The target is a pyridoxamine 5'-phosphate oxidase-like domain-containing protein from Lactobacillaceae. Its binding site combines a phenylalanine-rich stretch of helix and loop with neighboring strands.

Target sequence: MSTKENYNNILNQATHIALATETLDGHTPSVRVVNFLYFEDTPNTIYIATARDTTKVREIETNNHVSFTTLPVDGADAVRVTGATATQVNEKKPELFVAMDKKYDSFSFFDEAARANMNAYALTFPAAEVFAKGLNTITFD

The binder is a 115-residue nanobody (VHH) with the starting sequence: QLQLVESGGGLVQAGGSMRLSCAASRNTANYVMGWHRQAPGKQRELVAKIDGGIPSYADSVKGRFTISRDNTKNTVYLQMNSLKVEDTAVYYCAALEEERFIAYWGQGTQVTVSS

Computed backbone of the complex, before any changes:
Amino acid sequence: MSTKENYNNILNQATHIALATETLDGHTPSVRVVNFLYFEDTPNTIYIATARDTTKVREIETNNHVSFTTLPVDGADAVRVTGATATQVNEKKPELFVAMDKKYDSFSFFDEAARANMNAYALTFPAAEVFAKGLNTITFD
Amino acid sequence: QLQLVESGGGLVQAGGSMRLSCAASRNTANYVMGWHRQAPGKQRELVAKIDGGIPSYADSVKGRFTISRDNTKNTVYLQMNSLKVEDTAVYYCAALEEERFIAYWGQGTQVTVSS
């Protein structure tokens, strides 16, 4: 399979990323597992949605440079991104939440009030590392 | 792995009451606990949830259903009063790891409300 095919397969099958942010004091990385969405027509972007009143949101709003890795579904295959930029895209929430409802059976727990209290972020990156039978890099202009 | 087992379902006449129970295999204090239902030919819908002791309900059941949690027994309850035929569904207990958007589901229990 090509690097692009492996990249798409990993991102389409993965359900979670480990998302790294910088702590508010600026000295320590902080990491947690979150859900994400990927669309093949925007291959240099993934989306997350998360409650506004969390530490990760305060950290993203203070330093929008983040990193992530997918959590492997099978074996150790993963996509890793260093140096993604997080941009708030709350205007896209209606379409993103339709996709969340389709992909994740857990999303039914979030009623209209809970969804209104979420921020959505686009994580955009110029390149990604693809770990699938070796390390390869995919770049985006 | 968290396991959830529902009980208490069955047949009940309209206007009646029923209490569902959900036994968890471990402590549920760190989960949002909820009840969903799926009627024939319809999508599964959230009925009630309890997060940190704060309950919330779908509009269709407000004032008739009450969710509660007993953490000492690892059990979540759904008290259903003033039952209607449209409440007929399979009821699922579920637990949410909110930060990770991960849900754990019971097998479901049938509730049938006859007129």

Numbering is sequential along each chain and follows no antibody scheme. The site includes target residues Y104 to D111 and the strand residues H16, V33 and N35. All structures and effects are computed rather than measured, each effect reflecting how a predicted interface is rated. Every design carries one substitution in the binder and is compared with the template, the best design up to that point.

The first design, V32L, lengthens a CDR1 valine that rests against target F109. Predicted affinity is lower, and the binder can no longer be placed on the target with confidence. The extra carbon may crowd F109, although no reliable contacts are available to confirm this.

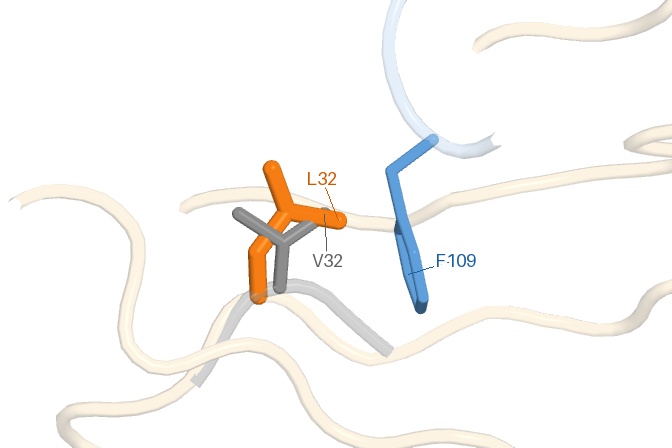
V32L is shown with the old side chain in gray, the new one in orange and target F109 in blue. Each close-up shows one of several predicted models, with close polar atoms joined by dashes; the description keeps to bonds found in a majority of the models.

In CDR3, A103M replaces an alanine lying against target S106 with a long, flexible side chain. This lowers predicted affinity and leaves the binding geometry uncertain. A space that suits a methyl group plausibly cannot hold methionine.

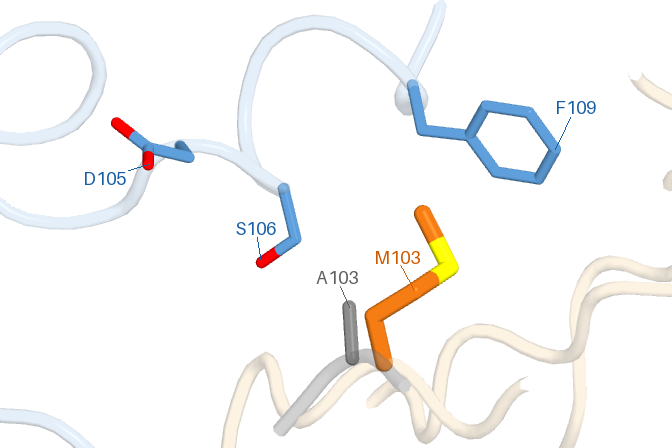
A103M is shown with target D105, S106 and F109.

A103S adds only a hydroxyl to the same alanine beside target S106. Predicted affinity is essentially unchanged, so the template keeps alanine. Serine still touches S106 and hydrogen bonds to its backbone, but binder E98 loses contact with target F110, and binder W105 loses its hydrogen bond to target D105. The gain and losses may cancel.

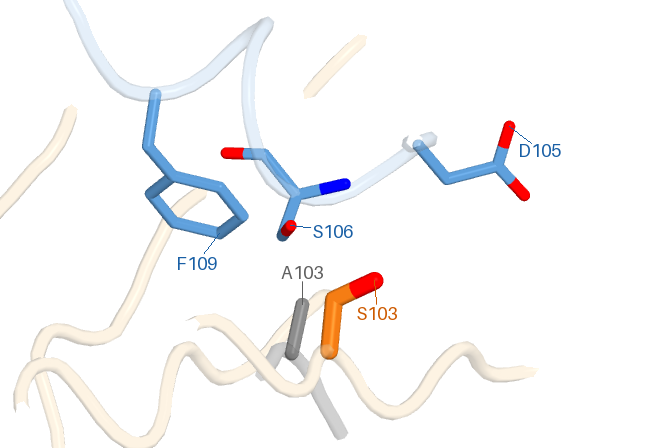
A103S appears beside target D105, S106 and F109.

F101S removes a CDR3 ring that sits among target N35, F107, F110 and M118. Predicted affinity stays about level, and the substitution is not kept. Serine trades the ring's packing for a hydrogen bond to N35 and retains the backbone bond to target S106, while binder L96 and E98 lose contact with F110. The new polar interaction may compensate, or phenylalanine may fit this pocket only loosely.

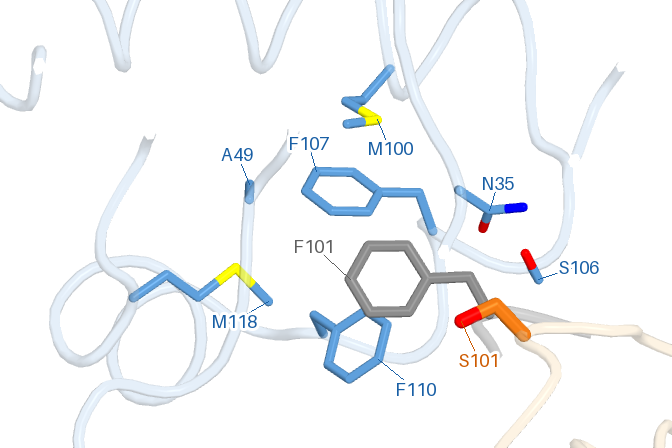
F101S is shown among target residues including N35, S106, F107 and F110.

F101W puts a larger ring system in place of that phenylalanine, next to target N35, F107, F110 and M118. Predicted affinity is higher, and this design becomes the template. Tryptophan gives up M118 but keeps the other contacts, including the backbone bond, and reaches target A49, M100 and Y104. The indole probably fills this largely hydrophobic pocket more completely.

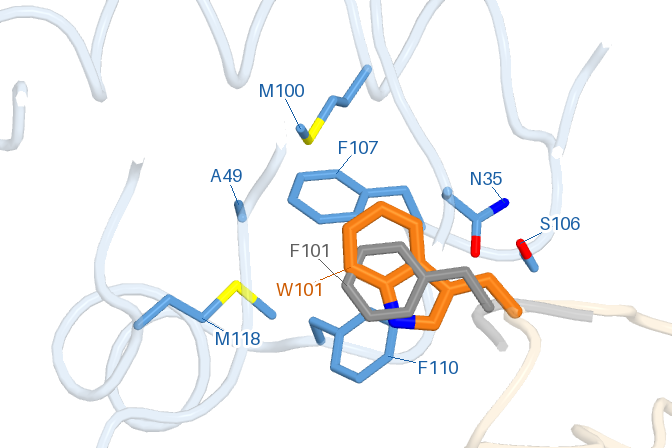
F101W is shown among target residues including N35, A49, M100, F107 and F110.

At the next CDR3 position, I102T exchanges an isoleucine in contact with target H16 for a smaller, polar residue. The result is lower predicted affinity. Threonine only grazes target H16 and S106, suggesting that it lacks the nonpolar reach to cover the histidine.

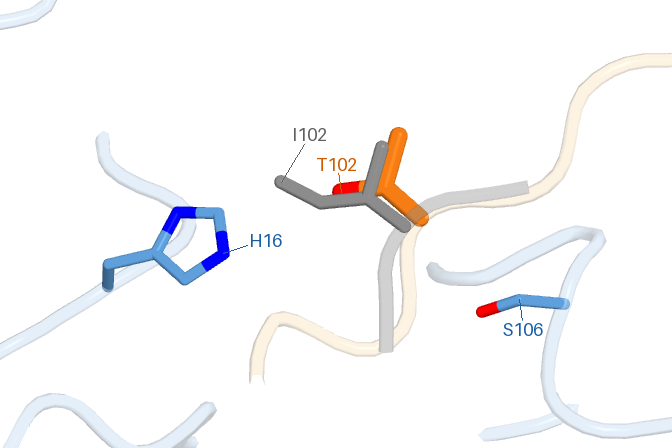
I102T appears with target H16 and S106.

G34Y adds an aromatic side chain at a CDR1 glycine that has only marginal contact with target F109. Predicted affinity falls. Tyrosine and binder A103 now meet F109, and binder K49 and E99 gain salt bridges to target D111 and K56, respectively. However, binder V32 and L46 lose F109, and binder H36 loses its hydrogen bond to target S108. The new contacts appear to displace a better arrangement.

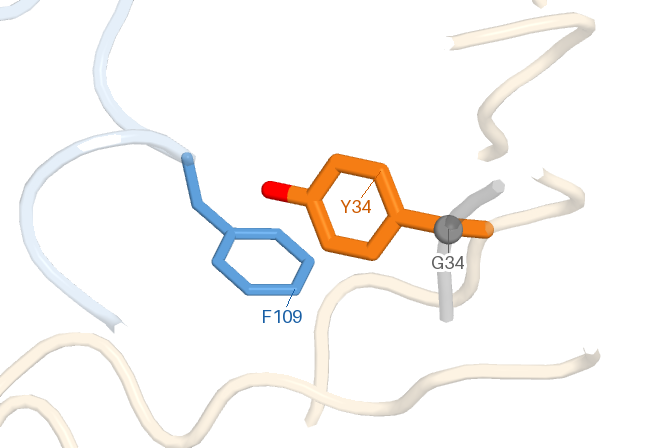
G34Y is shown next to target F109.

With I102H, an imidazole replaces the isoleucine that leans on target H16. This design has lower predicted affinity than the template. The new histidine misses H16 and just brushes target S106, while binder W101 loses target Y104. As with threonine, the loss of aliphatic packing is a likely cause.

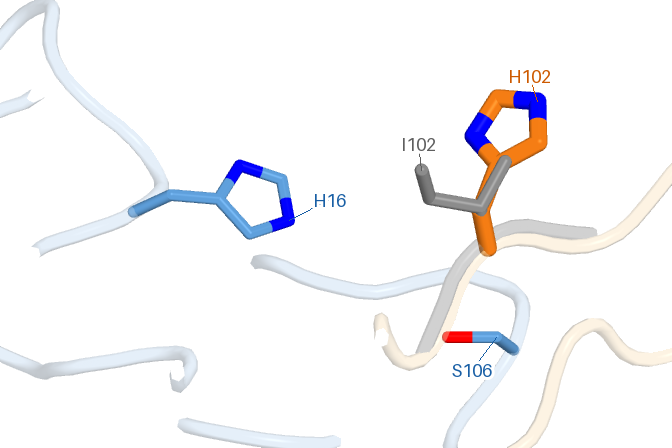
I102H is shown with target H16 and S106.

A103V introduces a branched side chain where alanine meets target S106. Predicted affinity is lower, even though valine touches target D105 and F109 as well as S106. Neighboring binder I102 loses target H16, so the added bulk may shift the loop. This fits the tolerance of serine but not methionine.

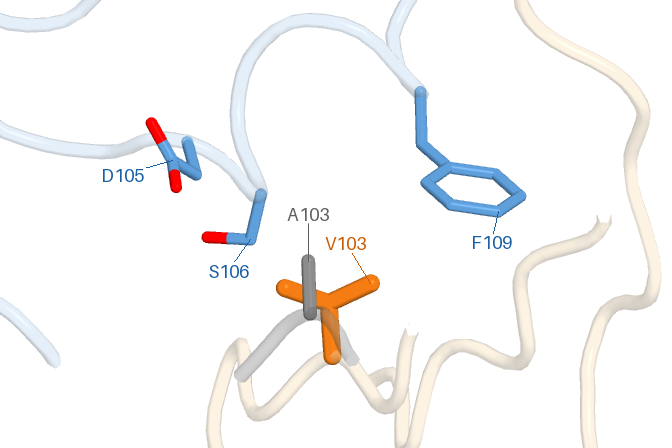
A103V appears with target D105, S106 and F109.

L96V shortens a CDR3 leucine that contacts target F109 in the template. Predicted affinity decreases. Valine keeps F109 and adds target S106, while binder K49 gains packing against F109 and binder W101 against target M118. These contacts do not explain the decrease.

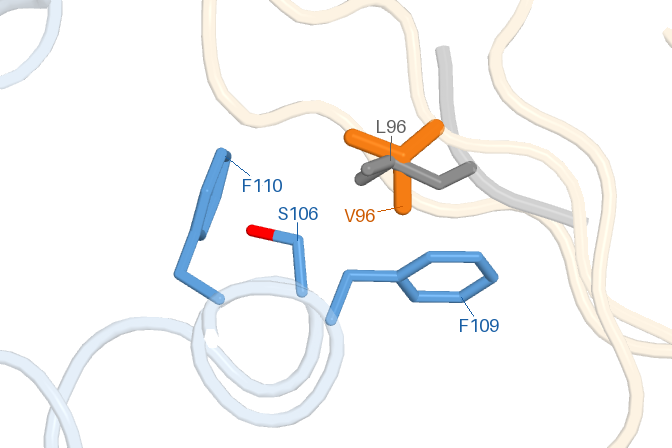
L96V is shown with target S106, F109 and F110.

G34L places an aliphatic side chain on the glycine at the edge of target F109. Predicted affinity is much lower, and no dependable model of the complex emerges. Together with tyrosine, this suggests little room for a side chain, though size alone cannot explain why leucine fares worse.

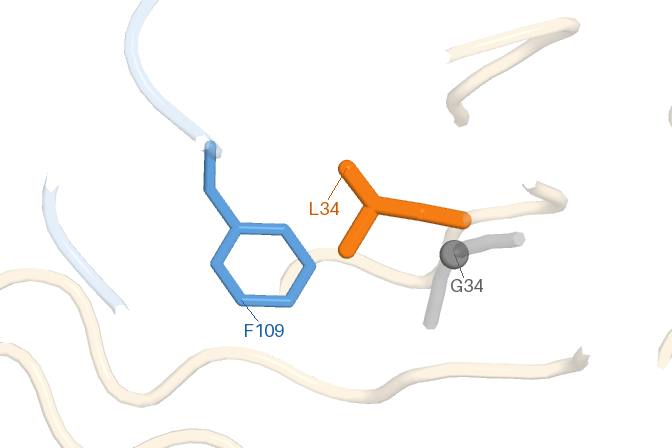
G34L appears next to target F109.

E99R reverses the charge of a CDR3 glutamate that only skims target V33 in the template. Predicted affinity rises, and E99R/F101W becomes the template. Arginine makes similarly little contact, and binder W101 loses target A49, so the contacts offer no clear explanation. A longer-range electrostatic effect or a change in loop conformation is possible.

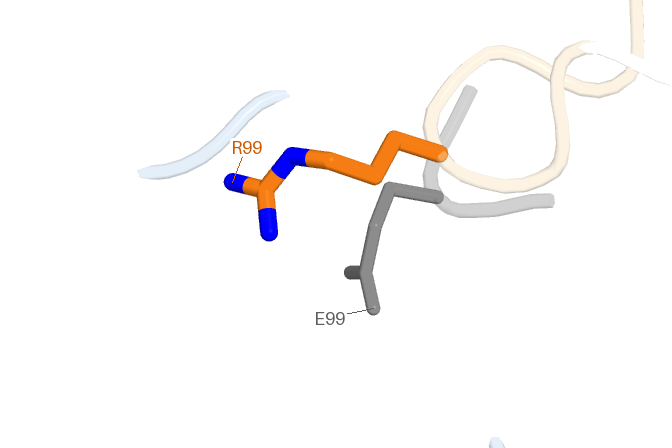
E99R is shown alone, with no target residue near enough to be drawn.

In CDR2, K49Q puts a neutral amide in place of a lysine that hydrogen bonds to the backbone of target F109. Predicted affinity drops sharply. Glutamine loses that bond and hardly reaches F109. Binder W105 gains contact with F109, but binder L46 loses it, binder R100 loses a backbone bond to target N35, and binder W101 loses target M100. The long, charged lysine may help set the orientation of the whole binder.

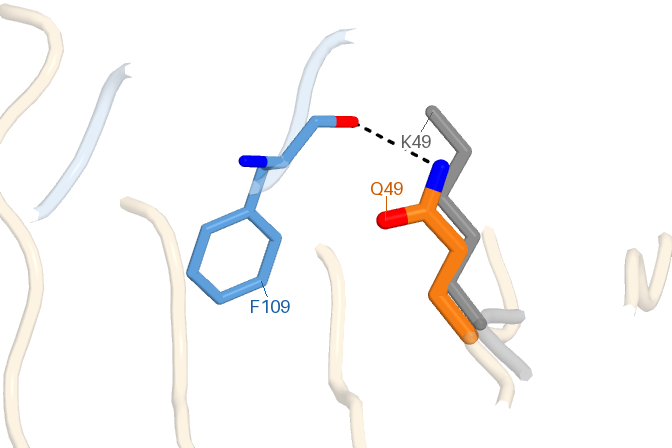
K49Q is shown with target F109.

G34P replaces the flexible glycine bordering target F109 with proline. Predicted affinity is far lower, and the binder's placement becomes unreliable. Proline adds bulk, as tyrosine and leucine do, and may also distort the fold by constraining the backbone and removing an amide hydrogen.

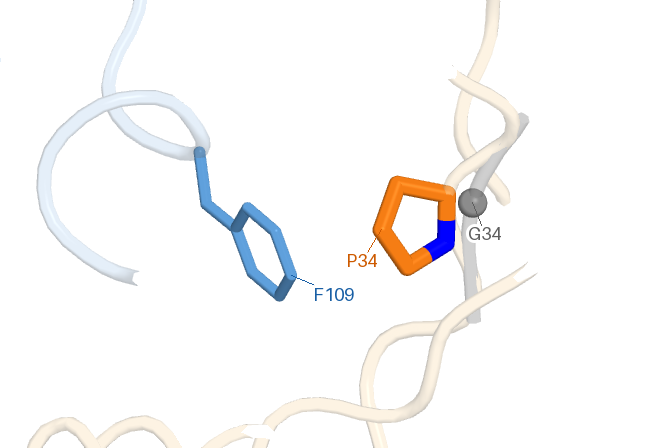
G34P is shown beside target F109.

I102P introduces proline into CDR3, where isoleucine covers target H16. A large fall in predicted affinity follows, with no trustworthy geometry for the complex. Beyond removing the isoleucine's packing, proline may bend a segment whose preceding residues bond to the target through their backbone.

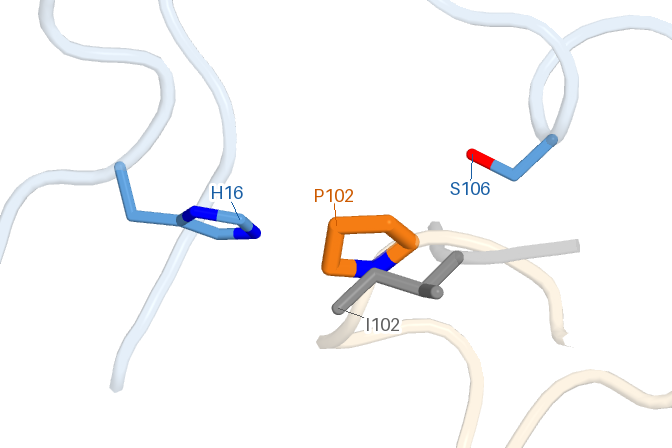
I102P appears beside target H16 and S106.

R100N shortens a CDR3 arginine that lies against target H16 and forms backbone hydrogen bonds to target H16 and N35. Predicted affinity is lower. Of these contacts, asparagine keeps only the bond to H16. A short, polar side chain probably cannot replace the packing supplied by arginine's long stem.

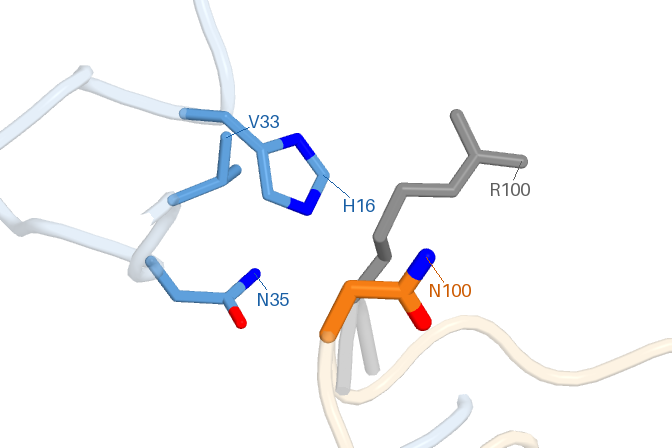
R100N is shown with target H16, V33 and N35.

R100L exchanges the same arginine, alongside target H16 and N35, for a nonpolar residue. Predicted affinity is higher, and the substitution is kept. Leucine preserves both backbone bonds and packs against target V33 as well as H16, while binder framework residue R44 gains a hydrogen bond to the backbone of target D105. The contrast with asparagine suggests that nonpolar surface matters more here than charge.

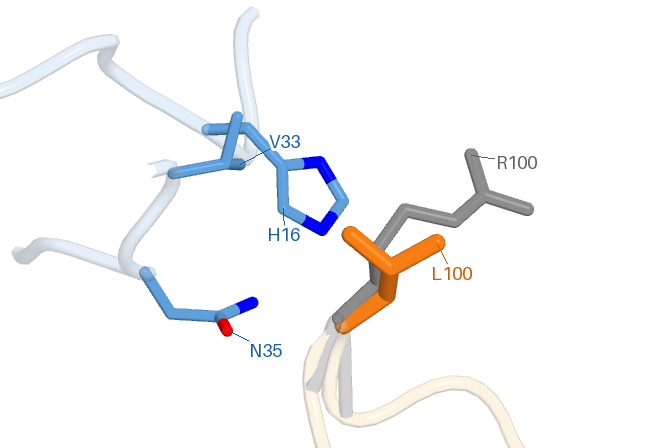
R100L appears with target H16, V33 and N35.

The best design overall is E99R/R100L/F101W, which has a confidently modelled interface and much higher predicted affinity than the starting nanobody.

Final sequence: QLQLVESGGGLVQAGGSMRLSCAASRNTANYVMGWHRQAPGKQRELVAKIDGGIPSYADSVKGRFTISRDNTKNTVYLQMNSLKVEDTAVYYCAALEERLWIAYWGQGTQVTVSS

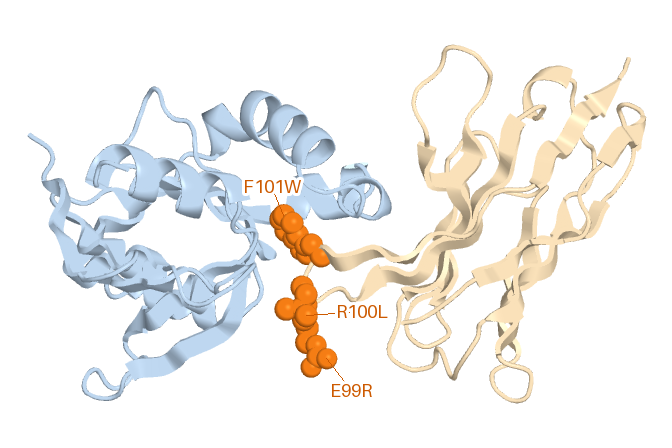
The final complex shows the target in pale blue and the binder in pale orange, with the E99R/R100L/F101W side chains as orange spheres.

The predictions favor a binder that surrounds target F109 with V32, H36, L46, K49, A94 and L96. Hydrogen bonds border this cluster, running from binder K49 to the F109 backbone, from binder H36 to target S108, and from binder R44 and W105 to target D105. The framework residues and A94 are not varied, so their roles rest on modelled contacts alone. In CDR3, the preferred side chains are tryptophan at 101 for the hydrophobic pocket, leucine at 100 against target H16 and V33, and isoleucine at 102 against H16. Arginine is favored over glutamate at 99, for reasons that remain unclear.

The predictions also favor keeping glycine at binder position 34 and a small residue, alanine or serine, at 103. They argue against leucine at 32, valine at 96, glutamine at 49, asparagine at 100, and polar residues or proline at 102. Extra contacts alone do not ensure higher predicted affinity: added bulk is favored in the pocket around binder position 101, but disfavored wherever it is tried around target F109.